# Minibinder swaps against a nucleoside diphosphate kinase regulator

The binder covered a mixed surface on its target, the nucleoside diphosphate kinase regulator from Alphaproteobacteria. Helices, strands and loops all contributed to the site, where exposed hydrophobic side chains lay among arginines and a short acidic stretch.

Target sequence: MSEKGRVRKMKEYSKKPRKPSIVIGKTDQERLNNLALVAAERFPEISDGLLLELERARVVADVSVPRNVVRMGSTVEYETDTGDARRVTLVFPRDADISEGKISILTPIGTALLGLAAGQAMNWAARDGRQHKLTVLTVS

Starting binder, 66 residues: MFKNLKEMERFLHENPEEFIRLYEEIPEFRELGIRLAKERGFTQEEAEEIVESLYQIAWLEWDASQ

This is the structural model for those sequences.
């Protein structure tokens, strides 16, 4: 009987991490909105995901985005869940140059980075559904 | 086919329609991209998403040129 009295709330363990609403500059919001619209026909899931993030975002004047928060064009140093450091620049697709560390916002990694502050961590999902963690070390 | 990721990316921008075709029709093409990204230090999972982003970019560039 005593072990039956330890009924655990099932919802506690099913609650998944949620990315908090991000702060985004007006210029980035407009450009990312346009990107989502352009991507809608070929990549509707990516478009919908980006639009959802933009709907949740708190839009501020560009100068009001904190310097330690990842925005489009930020160079981000982040740590992987294996402890390796990565250094990437978050860009729009047309500016991608992975050999120079410029990764598209459309990658799950890029999407996870947008709006994080230095010191924050976030999970991103690989295409097979496995979760991986990144932790922002620096933003510049 | 490509010696490094830079060459693959250049091919994409110069030939977005052909990039799309190779990506869709030649499984080894995608695997080459993944290998090249891993050579730059990305994990398998990161590389897969990065190479998928190249495919997305190729489509966006091709559609914009129409």
């Amino acid at each position: 009987m005593s072990e039956k009295g330890r009924v655990r709330k099932m919802k506690e363990y099913s609650k998944k991490p949620r990315k908090p609403s991000i702060v985004i500059g007006k210029t980035d919001q407009e450009r990312l909105n346009n990107l989502a619209l352009v991507a809608a026909e070929r990549f509707p899931e990516i478009s919908d995901g980006l639009l959802l993030e933009l709907e949740r975002a708190r839009v501020v004047a560009d100068v009001s985005v904190p310097r330690n928060v990842v925005r489009m064009g930020s160079t981000v140093e982040y740590e992987t869940d294996t402890g390796d450091a990565r250094r990437v620049t978050l860009v729009f697709p047309r500016d991608a140059d992975i050999s120079e560390g410029k990764i598209s916002i459309l990658t799950p990694i890029g999407t996870a980075l947008l709006g994080l502050a230095a010191g924050q961590a976030m999970n991103w999902a690989a295409r097979d559904g496995r979760q991986h963690k990144l932790t922002v070390l620096t933003v510049s | 086919m490509f010696k490094n990721l830079k060459e693959m990316e250049r091919f994409l921008h110069e030939n977005p329609e052909e990039f799309i075709r190779l990506y869709e029709e030649i499984p080894e093409f995608r695997e080459l991209g993944i290998r090249l990204a891993k050579e730059r230090g990305f994990t398998q999972e990161e590389a897969e998403e990065i190479v998928e982003s190249l495919y997305q970019i190729a489509w966006l560039e091709w559609d914009a040129s129409q």

All structures and statements about binding here came from computation, and none from experiment. A script made each candidate by applying one or two swaps to the best design so far.

## 1. E9Q

Binder E9, in helix 1, lay against target D97 and I98 and hydrogen-bonded to I98 and S99. With glutamine there, predicted binding was reduced. Q9 replaced the like-charge pairing with a hydrogen bond to target D97, but lost the bonds to S99, which may have mattered more.

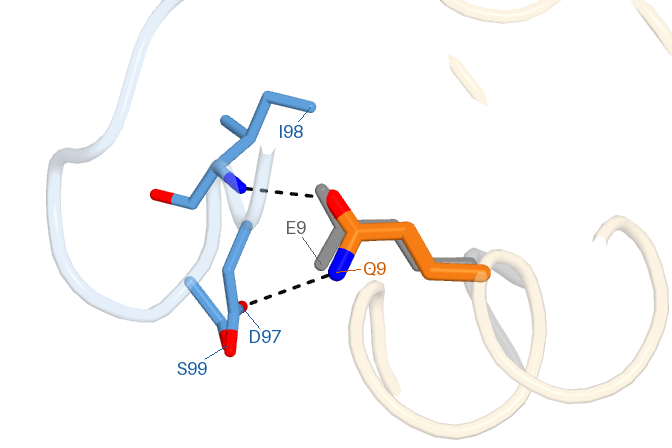
E9Q, with the old side chain gray, the new one orange, and target D97, I98 and S99 blue. Dashes in these pictures mark polar contacts in a single prediction; the text follows the consensus of the predictions, so the two can differ.

## 2. E46F+W59D

In binder helix 4, E46 formed a salt bridge with target R86 and a hydrogen bond with Y78, while W59 rested on target R42 and F43. Predicted affinity fell sharply. F46 kept only nonpolar contacts, with target I103 and I109, and D59 paired with target R42. Losing either the glutamate's polar bonds or the tryptophan's broad face could have been responsible.

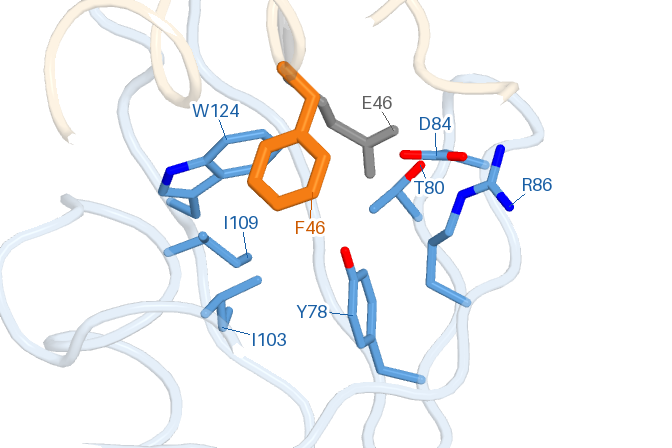
E46F among target Y78, R86, I103, I109 and W124.

## 3. Q56F

Binder Q56, in helix 4, touched target F43 and I46. This candidate was much less likely to bind, by the model. F56 also reached target L106, but binder E49 lost its packing and backbone bond with target R127. The bulky ring may have disturbed the neighbouring fit.

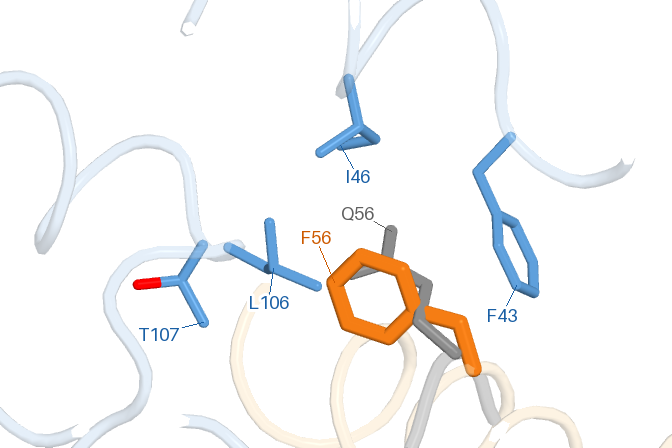
Q56F beside target F43, I46 and L106.

## 4. E49Q+Q56E

Binder E49, in helix 4, touched target P108 and formed a salt bridge with R127; Q56 met target F43 and I46. Predicted affinity fell. Target R127 gained a salt bridge with binder E56 but lost those from positions 49 and 52, apparently a poor exchange.

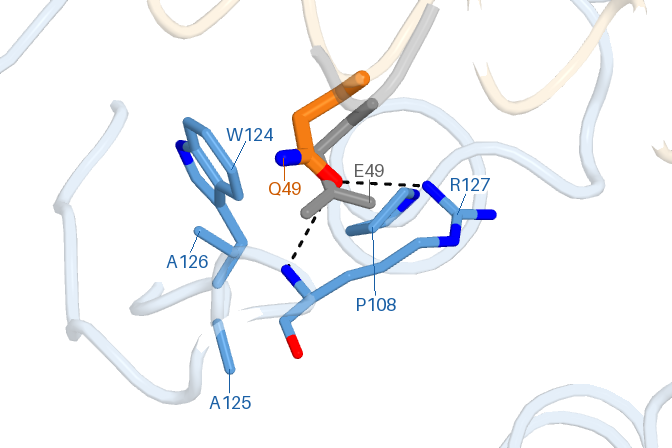
E49Q near target P108, W124 and R127.

## 5. E9Q+R40M

Binder E9 and R40, the latter in helix 3, both hydrogen-bonded to target S99. The pair of swaps reduced predicted binding. M40 still touched that serine, but neither new residue bonded to it. Since E9Q alone was already unfavourable, the methionine's share was unclear.

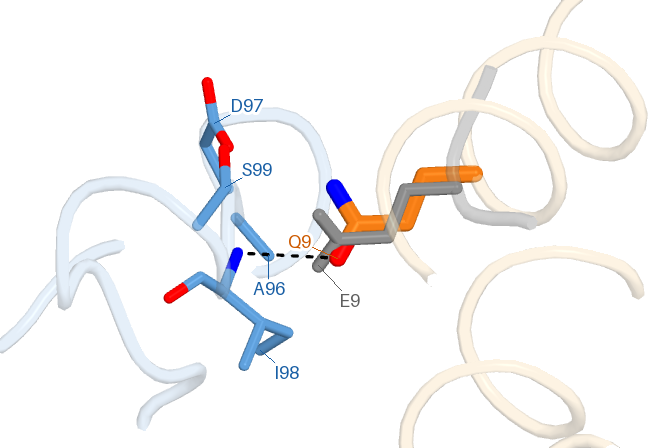
E9Q alongside target A96, D97, I98 and S99.

## 6. N4D

Binder N4 sat in a loop with no lasting target contact. Predicted binding was essentially unchanged, and the swap was not kept. D4 made no steady contact either, which probably explained why its charge mattered little.

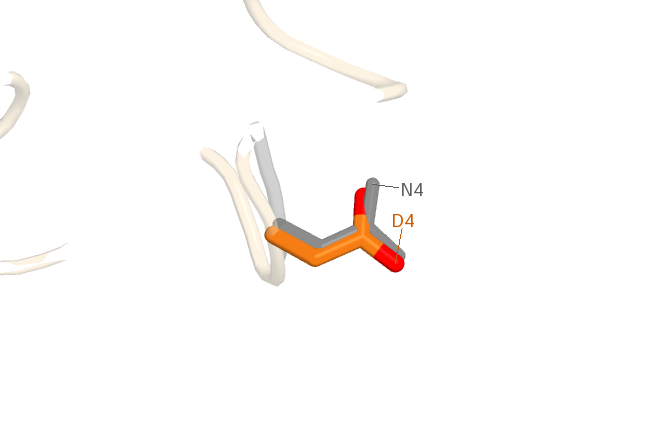
N4D, with no target residue near enough to draw.

## 7. I50S+I57F

These isoleucines of binder helix 4 rested on target I98 and P93, respectively. The model rated the candidate less likely to bind. Both contacts survived and F57 reached target R94, but binder E9 lost its bonds to target S99. Shrinking one side chain while enlarging another may have shifted the fit.

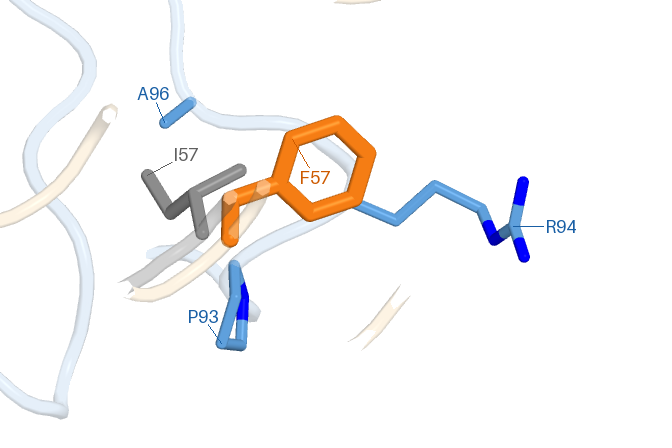
I57F next to target P93, R94 and A96.

## 8. E9Q+L54K

Binder L54, in helix 4, shared target I98 with E9. Predicted affinity dropped. K54 only grazed the isoleucine, Q9 bonded to the backbone of target A96, and binder K6 lost its salt bridge. Lysine probably suited this hydrophobic spot poorly, though E9Q could itself have explained the decline.

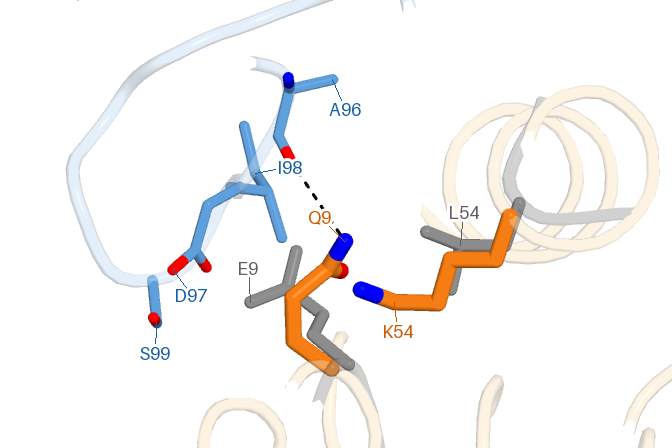
E9Q+L54K around target D97, I98 and S99.

## 9. K6N+T43G

Binder K6, in helix 1, paired with target D97 and touched S99; the binder's loop residue T43 brushed target R86. Predicted binding was greatly reduced. N6 lost the salt bridge, and G43 remained marginal. Either the missing charge or a more flexible loop could have been the cause.

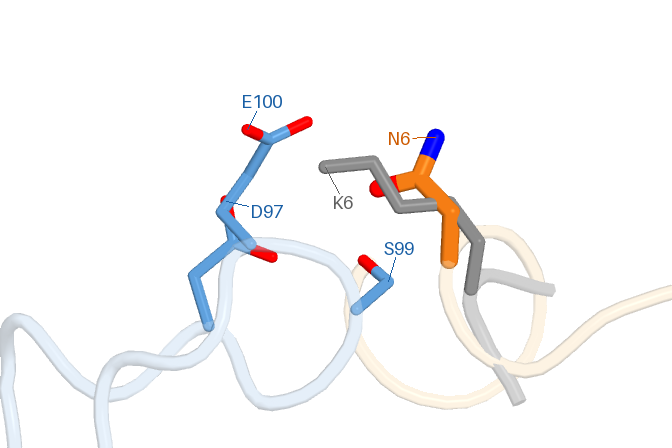
K6N near target D97, S99 and E100.

## 10. E49K

Binder E49 held target R127 through a salt bridge and a backbone hydrogen bond. Reversing its charge sent predicted affinity steeply down. The binder adopted another pose, with K49 meeting target E30 and N34. Repulsion from the arginine plausibly disfavoured the original arrangement.

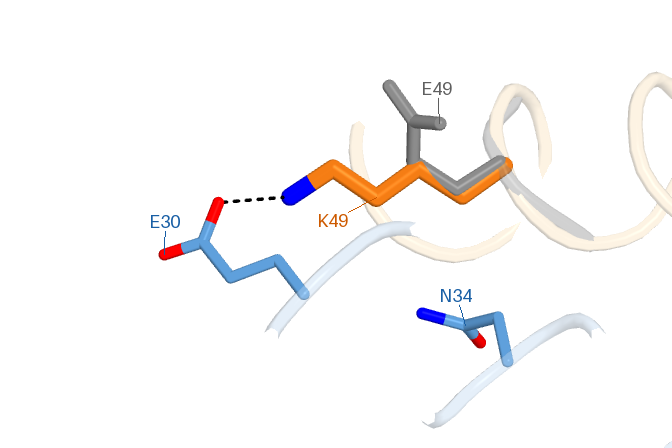
E49K by target E30 and N34, with the old binder overlaid on the new pose.

## 11. L5R+Q56L

Binder L5, in helix 1, leaned on target I98, and Q56 on target F43 and I46. The result was far less likely to bind, by the model. The binder could not be placed reliably, so no contacts were available to explain the loss.

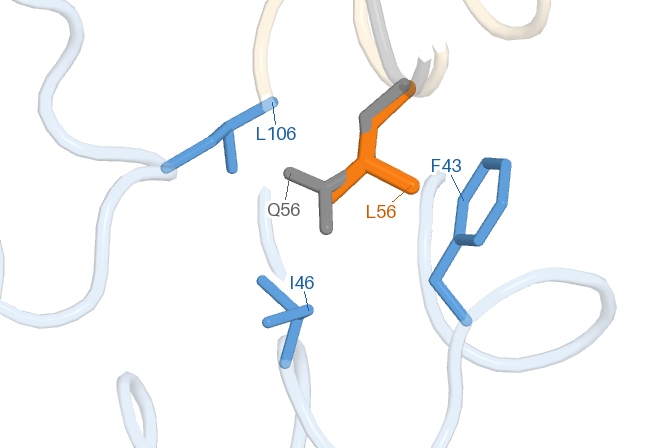
Q56L with target F43, I46 and L106.

## 12. E9Q+E52Y

Binder E9 lay beside target D97, while E52, in helix 4, formed a salt bridge with target R127. Predicted binding improved, and both swaps were carried forward. Q9 hydrogen-bonded to target D97, and Y52 lay against R127. Because E9Q alone had been unfavourable, the tyrosine likely supplied the gain, perhaps because an aromatic ring suits arginine's flat guanidinium group.

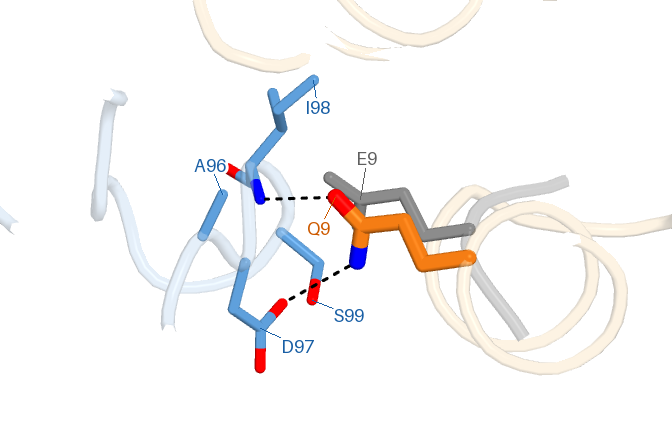
E9Q beside target A96, D97, I98 and S99.

## 13. H13L

Binder H13, in helix 1, scarcely reached target R94. Predicted affinity held about level, so histidine stayed. L13 was equally peripheral, and the small contact changes elsewhere seemed to balance out.

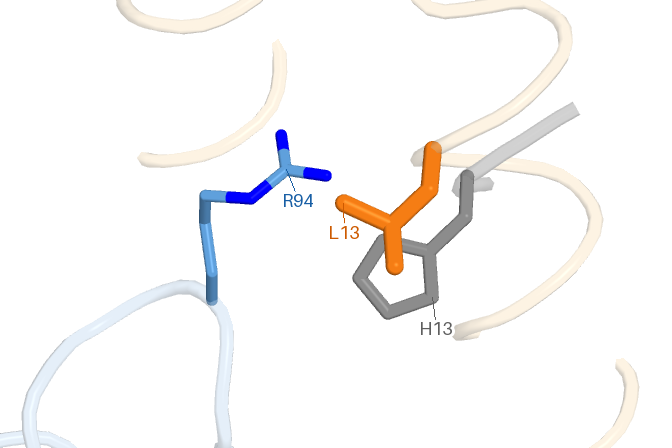
H13L near target R94.

## 14. H13R

The same histidine, at the fringe of target R94, became arginine. Predicted affinity rose, making this the best design so far. R13 had no steady target contact in this structure, but binder E61 gained a salt bridge with target R94. The benefit may have been indirect.

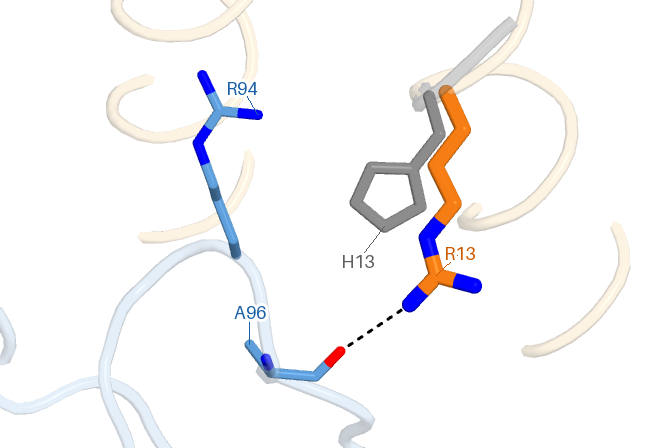
H13R with target R94 and A96.

## 15. I34L

Binder I34, in helix 3, had no regular contact with the target. Leucine reduced predicted binding. It made no such contact either, and a new touch between binder E61 and target R94 did not explain the result.

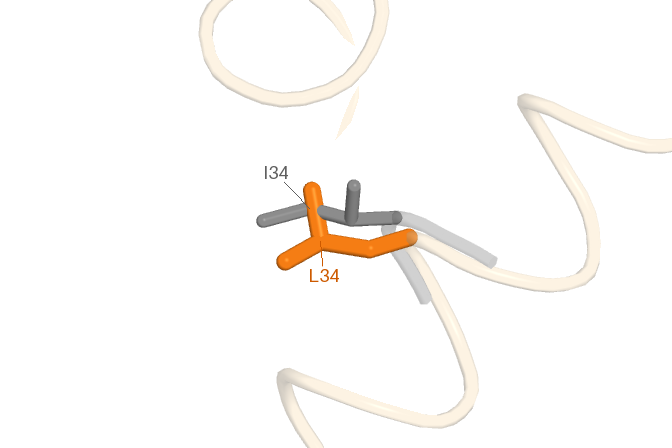
I34L, with no target residue in drawing range.

## 16. F29L

Binder F29, also in helix 3, lacked any persistent target contact. The candidate was more likely to bind, by the model, and the swap was kept. L29 gained no target contact, leaving the cause uncertain; altered packing within the binder was one possibility.

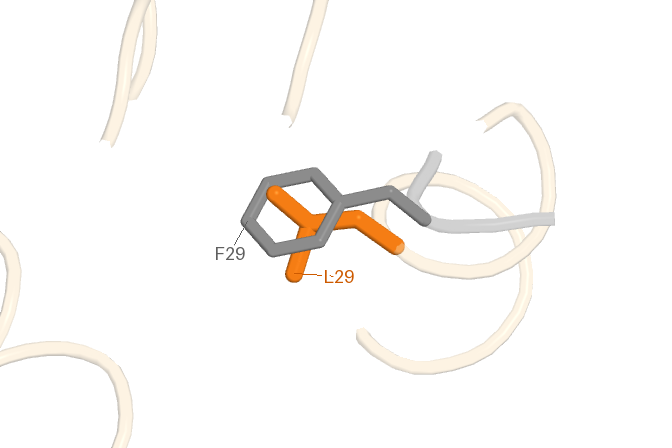
F29L, with no target residue close enough to show.

## 17. W59Q

Binder W59 covered target R42 and F43. The swap left predicted binding about the same and was not adopted. Q59 touched both residues too, suggesting that a large aromatic ring was dispensable here.

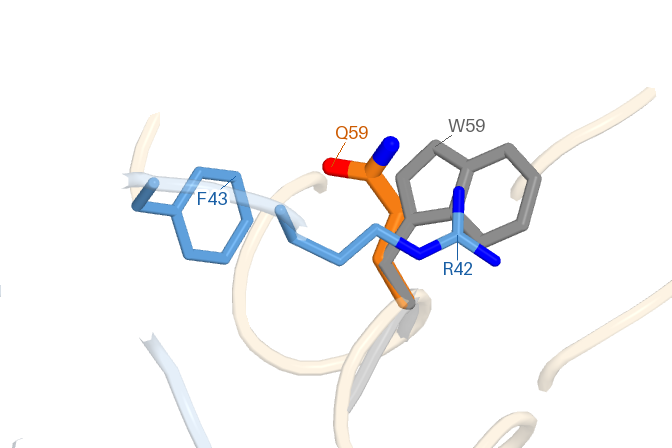
W59Q against target R42 and F43.

## 18. E45R+Y52K

In binder helix 4, E45 touched target H132 and Y52 lay on target R127. A large fall in predicted affinity followed. R45 now met target A126 and R127, and K52 also sat near that arginine. Crowded positive charges were a likely cause, though neither swap was tested alone.

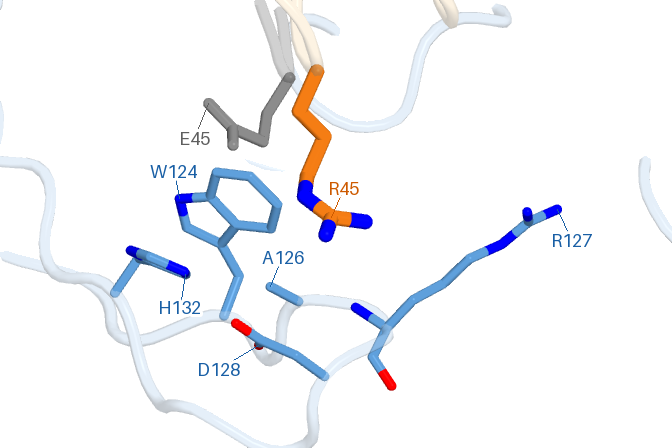
E45R near target A126, R127 and H132.

## 19. R13N

In the best design so far, binder R13 now hydrogen-bonded to the backbone of target A96. Asparagine reduced predicted binding severely. N13 had no steady contact, and binder Q9 lost its bond to target D97. The shorter side chain probably could not span the gap.

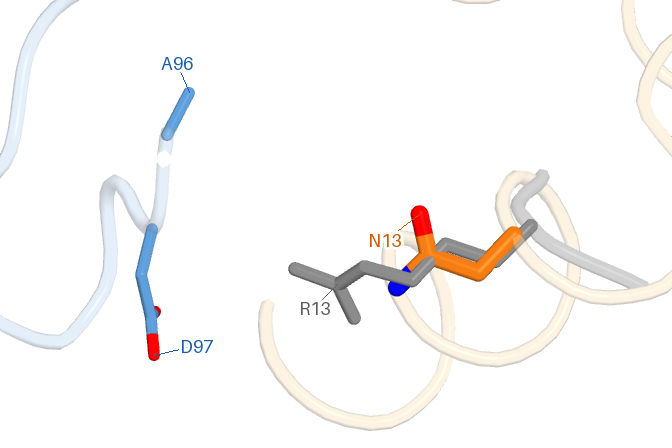
R13N beside target A96 and D97.

## The resulting design and what the target wanted

Candidate 16 was the overall best, carrying E9Q+H13R+F29L+E52Y. Its predicted binding was greatly improved over the start, and its interface was modelled with confidence.

Final binder: MFKNLKEMQRFLRENPEEFIRLYEEIPELRELGIRLAKERGFTQEEAEEIVYSLYQIAWLEWDASQ

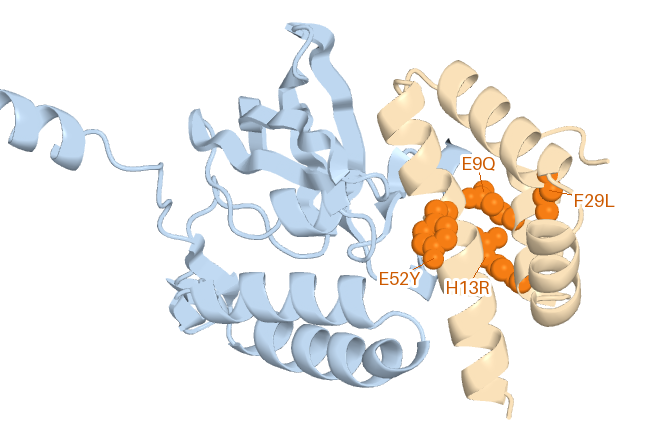
The whole final complex, with the target pale blue, the binder pale orange, and side chains that differ from the start as orange spheres.

Binder helix 4 carried most of the interface. The predictions favoured glutamates at 46 and 49, facing target R86 and R127, and tyrosine at 52 against R127. Binder L5, I50 and L54 gathered on target I98, while I57 and L60 covered target P93. Aliphatic side chains seemed suited to these positions, although no single swap tested that. Glutamine was preferred at binder position 56, and 59 accepted tryptophan or glutamine.

In helix 1, the predictions favoured arginine at 13 and, less certainly, lysine at 6, both near the target's acidic stretch. Glutamine at 9 was part of a gain only alongside Y52. Away from the interface, binder L29 and I34 were preferred. The changes to avoid, by the model, were positive charge near target R127, a bulky ring at binder position 56, and asparagine in place of R13.